User: An aspartate sits on a helix of my target, with acidic neighbors on one side and a hydrophobic patch on the other. The target is a phage tail terminator family protein from Apilactobacillus. How does this nanobody meet that site?

Target: MFIKLILDELYRVFGANITIYRENVKEGFEEPSFFVPSPTLMSKSELGNKYKTNYSYQIIYFPHADHINDDIEDASMLFNYGFLNLGNYTVHNKNMTQSDNALVFTFDLYGLVIPKEDDIKMESLQDRS

Starting nanobody: QVQLQESGGGLVQAGGSLRLSCAAAGRTDSILAVGWFRQAPGKEREFVGTMYLSVGLTYYADSVKGRFIISRDNAKNTVYLQMNSLKPEDTAVYYCAARLGLGTGLSRYQYWGQGTQVTVSS

Predicted complex (target, then binder):
């Protein structure tokens, strides 16, 4: 699961005591916190009984209200100097923008291989270039 | 619940070098950054430099840039301040301090050591 790689890197870079949300919260997010929505599929191609996929990922950082600019600056530096690799995948196209007093960090992962069907036989899971 | 202790201060002649140590204990896995500060008699405490521990990023006050180097030993939970080309105006009590996570009320240092005296004679 590629999301786990992102969550693990967040804990490594920002520390074990951070709050991470995967879903919207009815009463809003705690501050400070991270929100990691589902990634966006950019492209998909067939590779035997597998798909070769490229995804765009988003992480939104909500800073402490009393220290917005300082917290965003710190988070920006840590995203910039962290998030170089996620497992065996190189992180591409890192971008950071401030929107509505939150930091939006985006990046891409290329060449994520996933199976096509639940009933795929083991001998048909060959990697084809 | 982080404890910090500085060591390595002392008397040194101008142009000399000294290495300070900041040993961390307790919940050291929660430390975002370690900073070095100094306070001369009758002056306000001033920032010297910092290291973000997870990514190794350092930055320094202009007054010490190029002369002071922050490094760490992960195995010992220790951060060092190597002070080179020391000047009499570097004379101060040096403190290390730790920041835990982002946005903990202040993007500031929550835990402080007791300080170590550095005296640079002309």
């Amino acid at each position: 699961m590629f999301i786990k790689l992102i969550l693990d890197e967040l804990y490594r870079v920002f520390g074990a005591n951070i709050t991470i949300y995967r879903e919207n919260v009815k009463e809003g997010f705690e501050e400070p916190s991270f929100f990691v929505p589902s990634p966006t599929l950019m492209s998909k191609s067939e590779l035997g009984n597998k798909y070769k996929t490229n995804y765009s990922y988003q992480i939104i950082y909500f800073p402490h209200a009393d220290h917005i600019n300082d917290d965003i600056e710190d988070a920006s530096m840590l995203f910039n100097y962290g998030f170089l690799n996620l497992g065996n995948y190189t992180v591409h196209n890192k971008n950071m923008t401030q929107s509505d007093n939150a930091l939006v960090f985006t990046f891409d992962l290329y060449g994520l291989v996933i199976p096509k069907e639940d009933d795929i036989k083991m001998e048909s899971l060959q990697d084809r270039s | 619940q982080v404890q910090l202790q500085e060591s390595g201060g002392g008397l040194v002649q101008a142009g000399g070098s000294l290495r300070l140590s900041c040993a961390a204990a307790g919940r050291t896995d929660s430390i975002l950054a370690v900073g070095w500060f100094r306070q001369a008699p009758g002056k306000e405490r001033e920032f010297v430099g910092t290291m973000y521990l997870s990514v190794g990023l350092t930055y320094y006050a202009d007054s010490v840039k190029g002369r002071f180097i922050i490094s760490r030993d992960n195995a010992k939970n220790t951060v060092y301040l190597q002070m080179n080309s020391l000047k009499p105006e570097d004379t101060a009590v040096y403190y290390c301090a730790a920041r835990l996570g982002l946005g903990t009320g202040l993007s500031r240092y929550q835990y402080w050591g007791q300080g170590t005296q550095v005296t640079v004679s002309s």

Model: The structures and binding effects discussed here are all computed, not measured. Numbering runs sequentially along each chain rather than following an antibody scheme.

That aspartate is target Asp74, which forms a hydrogen bond with binder Tyr52 in CDR2 and a salt bridge with binder Arg99 in CDR3. Binder Leu102 nestles among target Phe14, Tyr61, Asp74 and Ala75, while Leu32 in CDR1 rests against target Phe14 and Leu78.

User: What does Asp29Met/Tyr52Trp/Arg99Lys do to the nanobody?

Model: Predicted binding is about the same, so the parent sequence, meaning the best design so far, stays. Binder Trp52 still covers target Asp74 and Leu78 but lacks the tyrosine's hydrogen bond. Binder Lys99 preserves the salt bridge, and position 29 makes no lasting contact either way. Binder Arg108 picks up target His67 and Asp71, which may compensate.

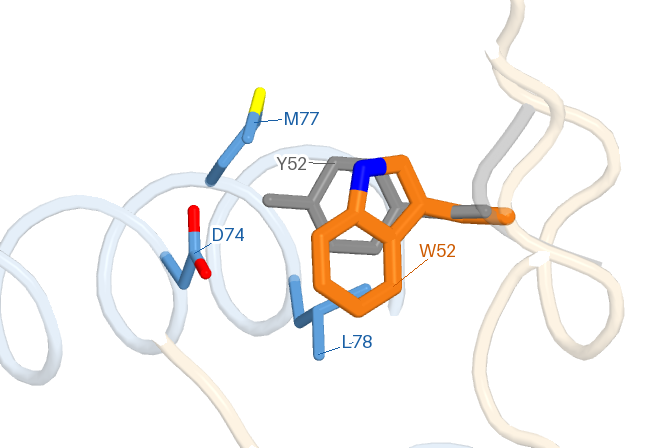
Tyr52Trp is shown beside target Asp74, Met77 and Leu78, with the old side chain gray, the new one orange and target residues blue. The close-ups each come from a single predicted structure, whose polar contacts are dashed; the text goes by what most predictions agree on, which may be fewer bonds.

User: What about Gly101Arg/Leu102Ser/Leu106Ser?

Model: That is a large predicted loss, with no reliable binding pose. Binder Gly101 and Leu106 only graze the target in the parent sequence, whereas Leu102 fills a partly aromatic patch. A small, polar serine probably leaves that patch uncovered, although the three mutations cannot be separated.

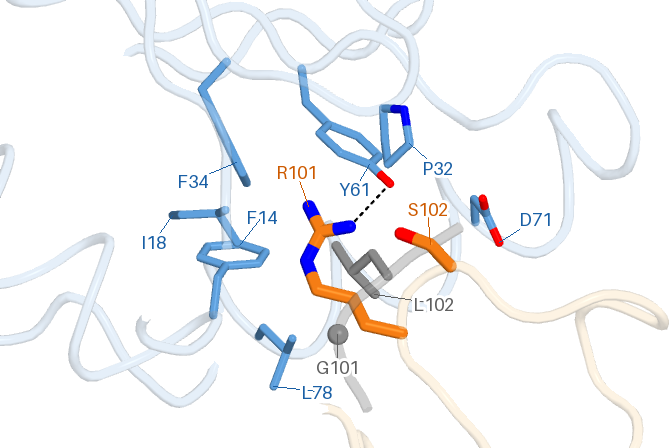
Leu102Ser and Gly101Arg appear with target residues including Phe14, Tyr61 and Leu78.

User: And Ser30Asp?

Model: The prediction hardly moves. Binder Ser30 brushes target Asn17, and aspartate is similarly peripheral to target Ala16 and Asn17. The parent sequence stands.

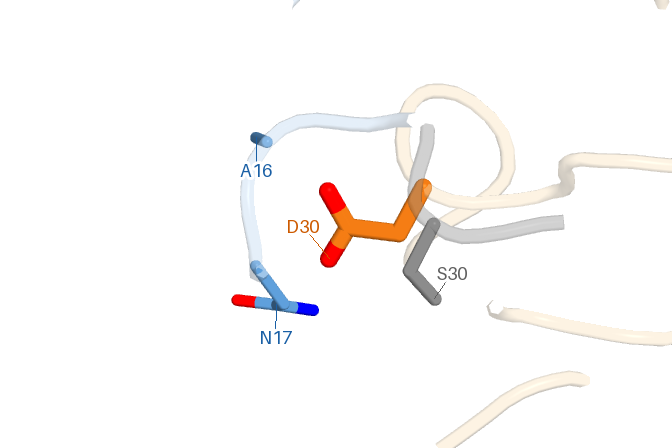
Ser30Asp is shown near target Ala16 and Asn17.

User: How does Arg99Trp fare?

Model: It comes out level in predicted binding and is not kept. Binder Trp99 leans on target Asp74 in place of the salt bridge, while the backbone of binder Leu102 gains a hydrogen bond to target Tyr61, and binder Arg108 gains one to target Asp70's backbone. The salt bridge thus seems replaceable.

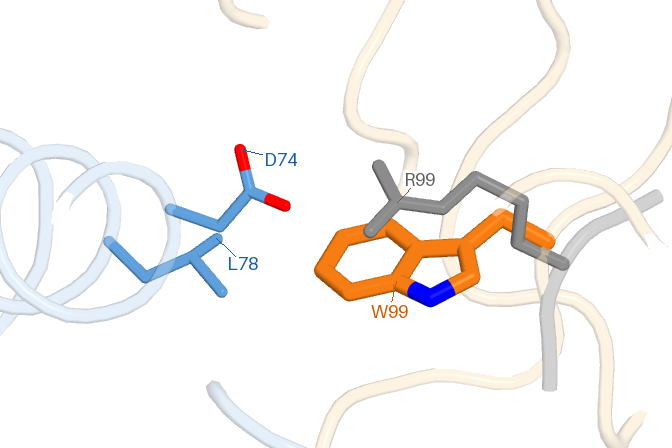
Arg99Trp is drawn with target Asp74 and Leu78.

User: What happens with Tyr52Leu/Ser54Ala/Gly105Pro?

Model: A large predicted loss follows, and the nanobody cannot be placed with confidence. The mutations remove the hydroxyls that binder Tyr52 and Ser54 offer to target Asp74 and Val13. Proline also constrains the backbone where binder Gly105 bonds to target His67. Any of these could contribute.

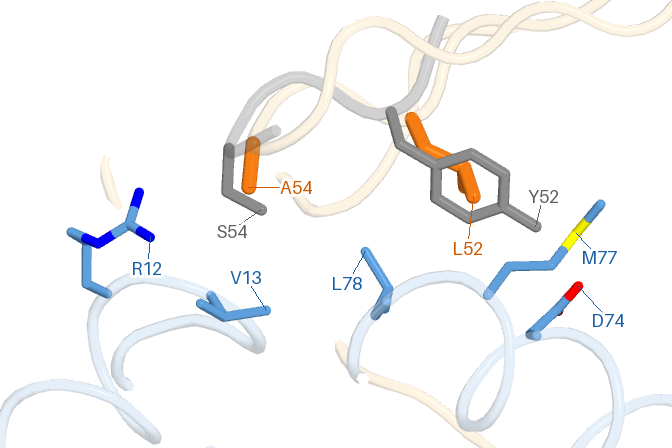
Ser54Ala and Tyr52Leu appear with target Arg12, Val13, Asp74, Met77 and Leu78.

User: And Leu57Arg?

Model: This gives a predicted gain and becomes the parent sequence. Like leucine, binder Arg57 lies against target Met77 and Tyr81, where its long hydrocarbon stem and flat charged tip may suit a methionine and an aromatic ring. Binder Tyr52 takes over from Tyr59 against target Met77, binder Val55 reaches target Leu78, and binder Asp29 forms a backbone hydrogen bond with target Ala16.

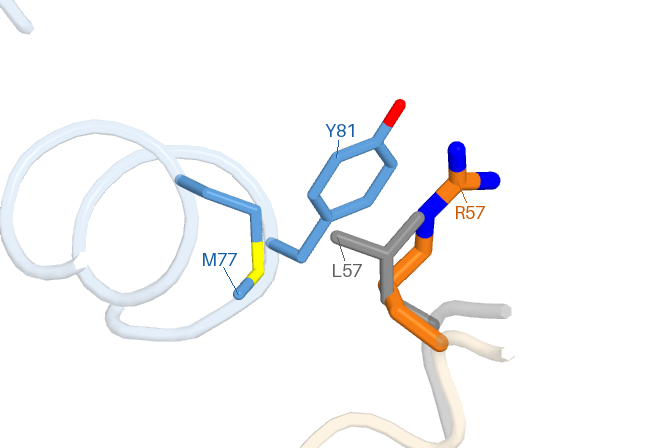
Leu57Arg is shown with target Met77 and Tyr81.

User: What about Leu32Arg?

Model: The predicted loss is large, and no convincing complex emerges. Binder Leu32 sits against target Phe14 and Leu78, a greasy surface that probably cannot accommodate a longer, charged side chain.

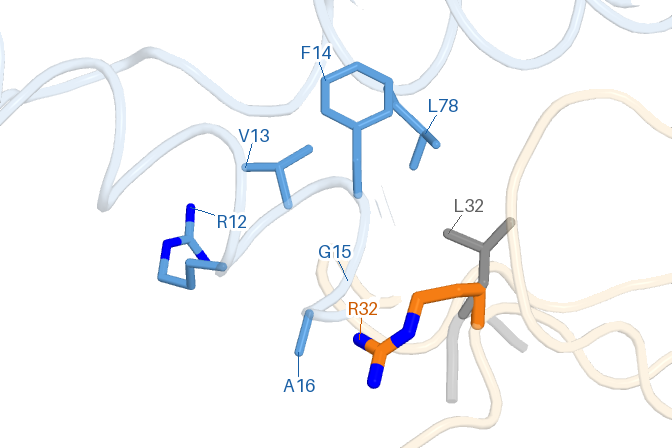
Leu32Arg appears beside target Arg12 through Ala16 and Leu78.

User: What does Ser54Ala do alone?

Model: It brings a predicted loss, so the parent sequence stays. Binder Ala54 retains the backbone hydrogen bond to target Arg12 and touches both Arg12 and Val13. However, serine's hydrogen bond to the target Val13 backbone disappears, which likely explains the cost.

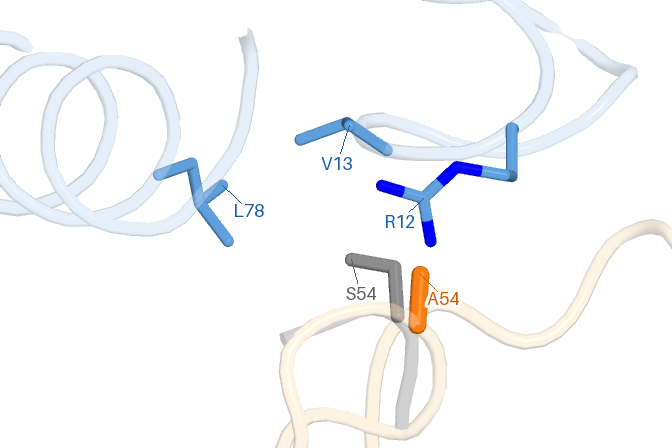
Ser54Ala is drawn with target Arg12, Val13 and Leu78.

User: And Ser30Leu/Ser54Ala/Thr104Arg?

Model: Together they yield a predicted gain, and all three enter the parent sequence. Binder Thr104 has no stable partner, but Arg104 forms salt bridges with target Asp70, Glu73 and Asp74, while binder Arg99 and Arg108 give up theirs to Asp74. Binder Leu30 settles onto target Ala16 and Asn17, and binder Leu100 also meets Asn17. Since Ser54Ala alone is unfavorable, the other mutations plausibly outweigh its missing hydrogen bond, though this variant does not divide the credit.

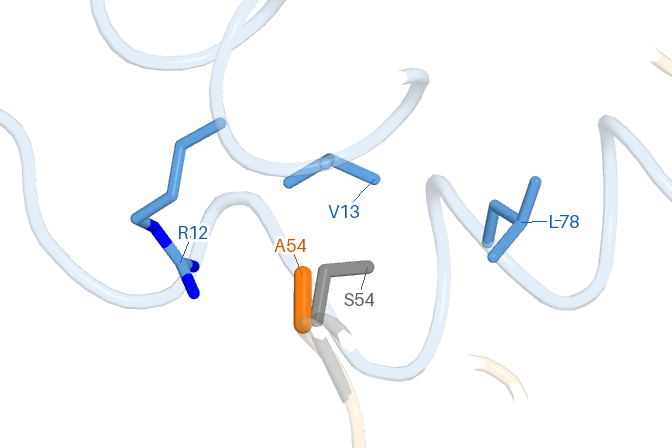
The Ser54Ala mutation of this variant is shown with target Arg12, Val13 and Leu78.

User: How about Leu100Ile?

Model: The result is a predicted loss. Binder Ile100 still touches target Asn17, but binder Arg104 loses its bridges to target Asp70 and Glu73, and binder Leu102 leaves target Asp71. Branching nearer the backbone may shift CDR3, and the return of binder Arg99 to target Asp74 apparently does not make up for it.

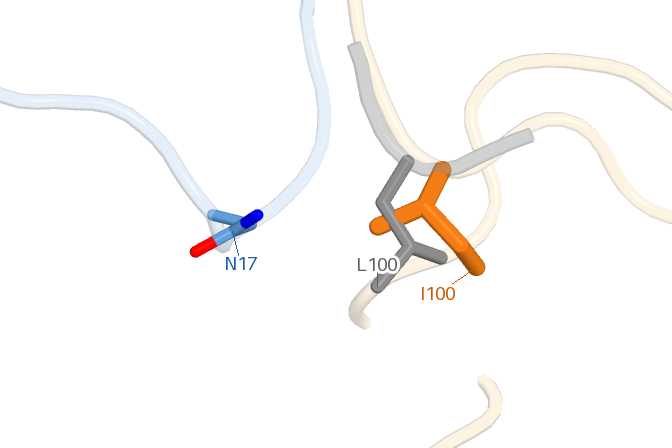
Leu100Ile appears next to target Asn17.

User: What does the reversion Arg57Leu do?

Model: It produces a predicted loss, so arginine stays. Both side chains contact target Met77 and Tyr81, so the direct contacts do not explain the difference. Elsewhere, binder Tyr52 slips from target Met77 toward Asp74, and binder Asp29 stops resting on target Ala16, suggesting that position 57 influences how the nanobody sits.

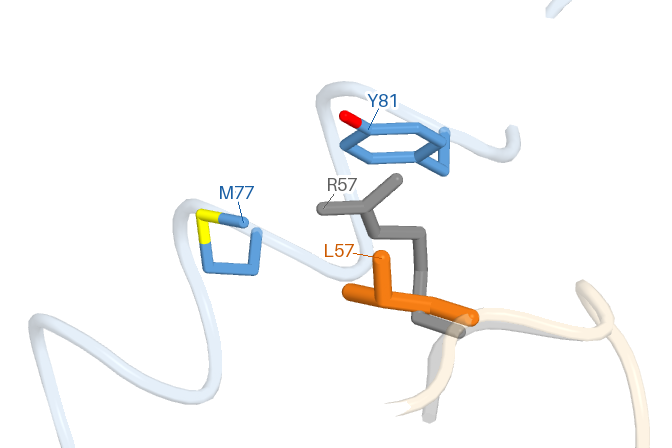
Arg57Leu is drawn with target Met77 and Tyr81.

User: And Tyr52Leu alone?

Model: This variant suffers a large predicted loss and has no dependable pose. In the parent sequence, binder Tyr52 spans target Met77 and Leu78. Leucine is hydrophobic too, but probably lacks the ring's reach and flat face.

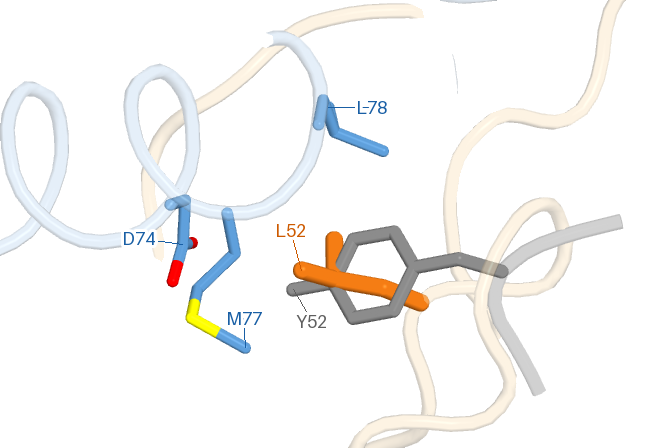
Tyr52Leu is shown with target Asp74, Met77 and Leu78.

User: What about Tyr52Ile?

Model: Again the predicted loss is large, with no trustworthy pose. Neither aliphatic residue substitutes for tyrosine against target Met77 and Leu78. Tryptophan is tolerated in the earlier triple variant, so a broad aromatic ring seems to matter more than the hydroxyl.

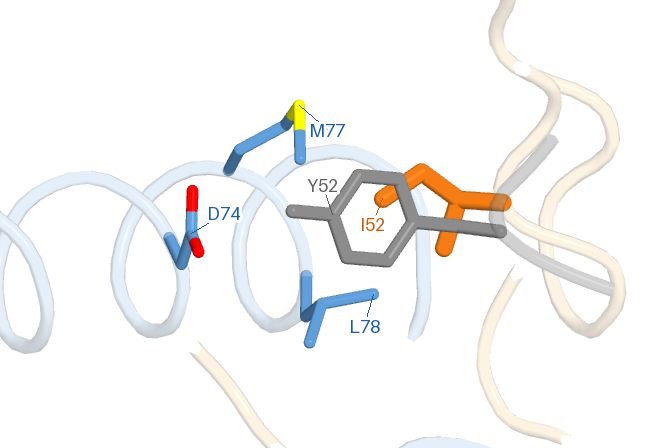
Tyr52Ile appears with target Asp74, Met77 and Leu78.

User: How does Arg108His fare?

Model: It makes a predicted gain and joins the parent sequence. Binder Arg108 only skims target His67, whereas His108 sits against it, perhaps because a compact ring fits better beside another histidine. This comes despite reduced packing of binder Asp29 on target Ala16 and of binder Ala54 on target Arg12.

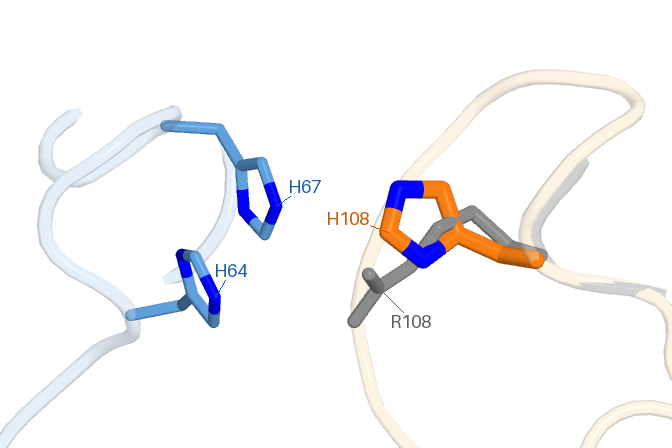
Arg108His is drawn near target His64 and His67.

User: And the reversion Arg104Thr?

Model: A large predicted loss results. Binder Arg104's salt bridges to target Asp70, Glu73 and Asp74 vanish, and threonine merely grazes target His67 and Asp71. Binder Leu100, Leu102 and His108 also lose contacts, although binder Tyr52 and Arg99 return to target Asp74. This isolates the arginine's importance and suggests that it anchors CDR3.

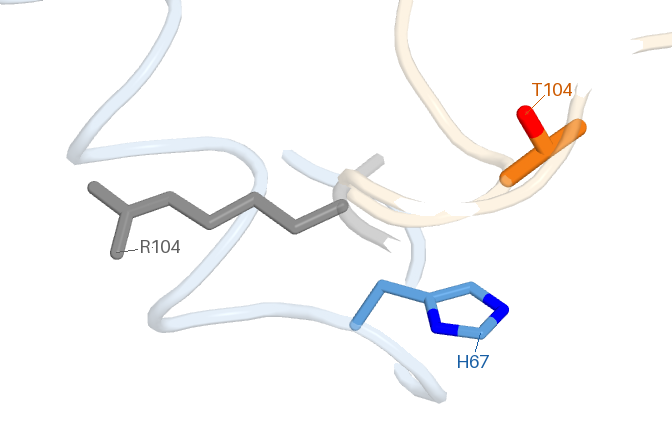
Arg104Thr is shown near target His67, with the old binder laid onto the new pose.

User: What about Leu30Gln/Leu102Tyr/Arg104Lys?

Model: The variant shows a large predicted loss, and its placement is uncertain. Glutamine makes binder position 30 more polar, tyrosine may crowd the space beside target Phe14 and Tyr61, and lysine keeps the charge without arginine's broad, forked tip. No single mutation can be assigned the blame.

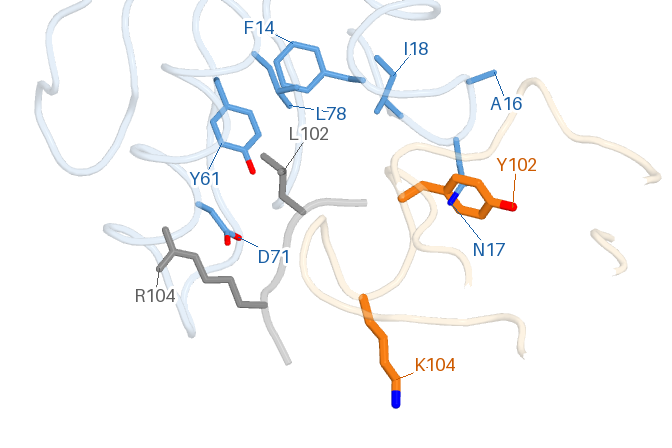
Leu102Tyr and Arg104Lys appear with target residues including Phe14, Tyr61 and Asp71, with the variant laid onto the earlier design's pose.

User: And Arg57Val/Arg104Asn/His108Asn?

Model: Here too there is a large predicted loss. Binder Val57 still meets target Met77 and Tyr81, but binder Asn104 scarcely reaches target Asp74, and binder Asn108 only brushes target His67. Binder Tyr52 and Arg99 again take up target Asp74. The missing salt bridges from position 104 are a likely cause, given Arg104Thr, though the other mutations may add to it.

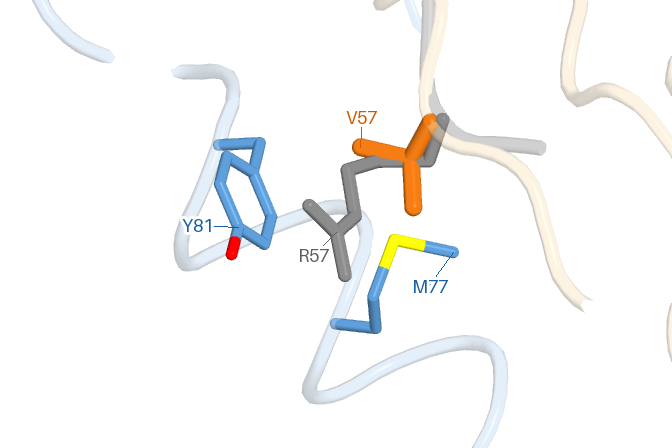
Arg57Val is drawn with target Met77 and Tyr81.

User: Which design is best overall?

Model: It is the one carrying Ser30Leu/Ser54Ala/Leu57Arg/Thr104Arg/Arg108His, a large predicted gain over the start, with a confidently modelled interface.

Its sequence: QVQLQESGGGLVQAGGSLRLSCAAAGRTDLILAVGWFRQAPGKEREFVGTMYLAVGRTYYADSVKGRFIISRDNAKNTVYLQMNSLKPEDTAVYYCAARLGLGRGLSHYQYWGQGTQVTVSS

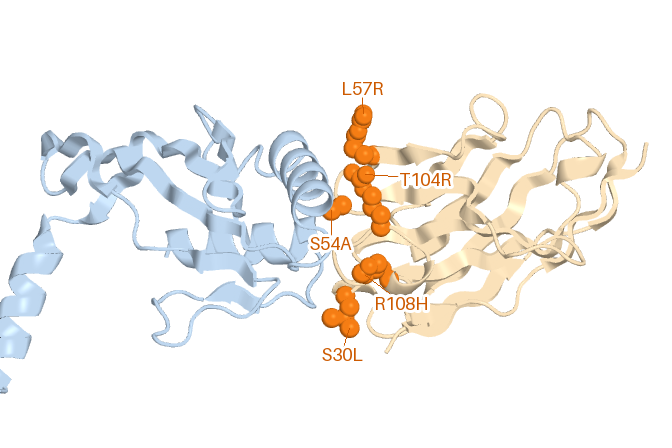
The whole final complex shows the target in pale blue and the binder in pale orange, with side chains that differ from the start as orange spheres.

User: So what does this target want from a binder?

Model: The predictions favor arginine at binder position 104, facing target Asp70, Glu73 and Asp74, together with hydrophobic cover for the neighboring patch. That cover comes from binder Leu32 on target Phe14, an aromatic residue at binder position 52 over target Met77 and Leu78, and probably binder Leu102 against target Phe14 and Tyr61, though that leucine is only changed alongside other residues.

Around this core, they favor binder Arg57 along target Met77 and Tyr81, binder His108 against target His67, and binder Leu100 beside target Asn17. Binder Leu30 and Ala54 arrive as part of a group, and alanine alone is a predicted loss, so its presence is no evidence that it helps. Binder position 99 appears tolerant.

The changes to avoid, by these predictions, are arginine at binder position 32, an aliphatic replacement for the ring at 52, isoleucine at 100, and a short, neutral side chain at 104.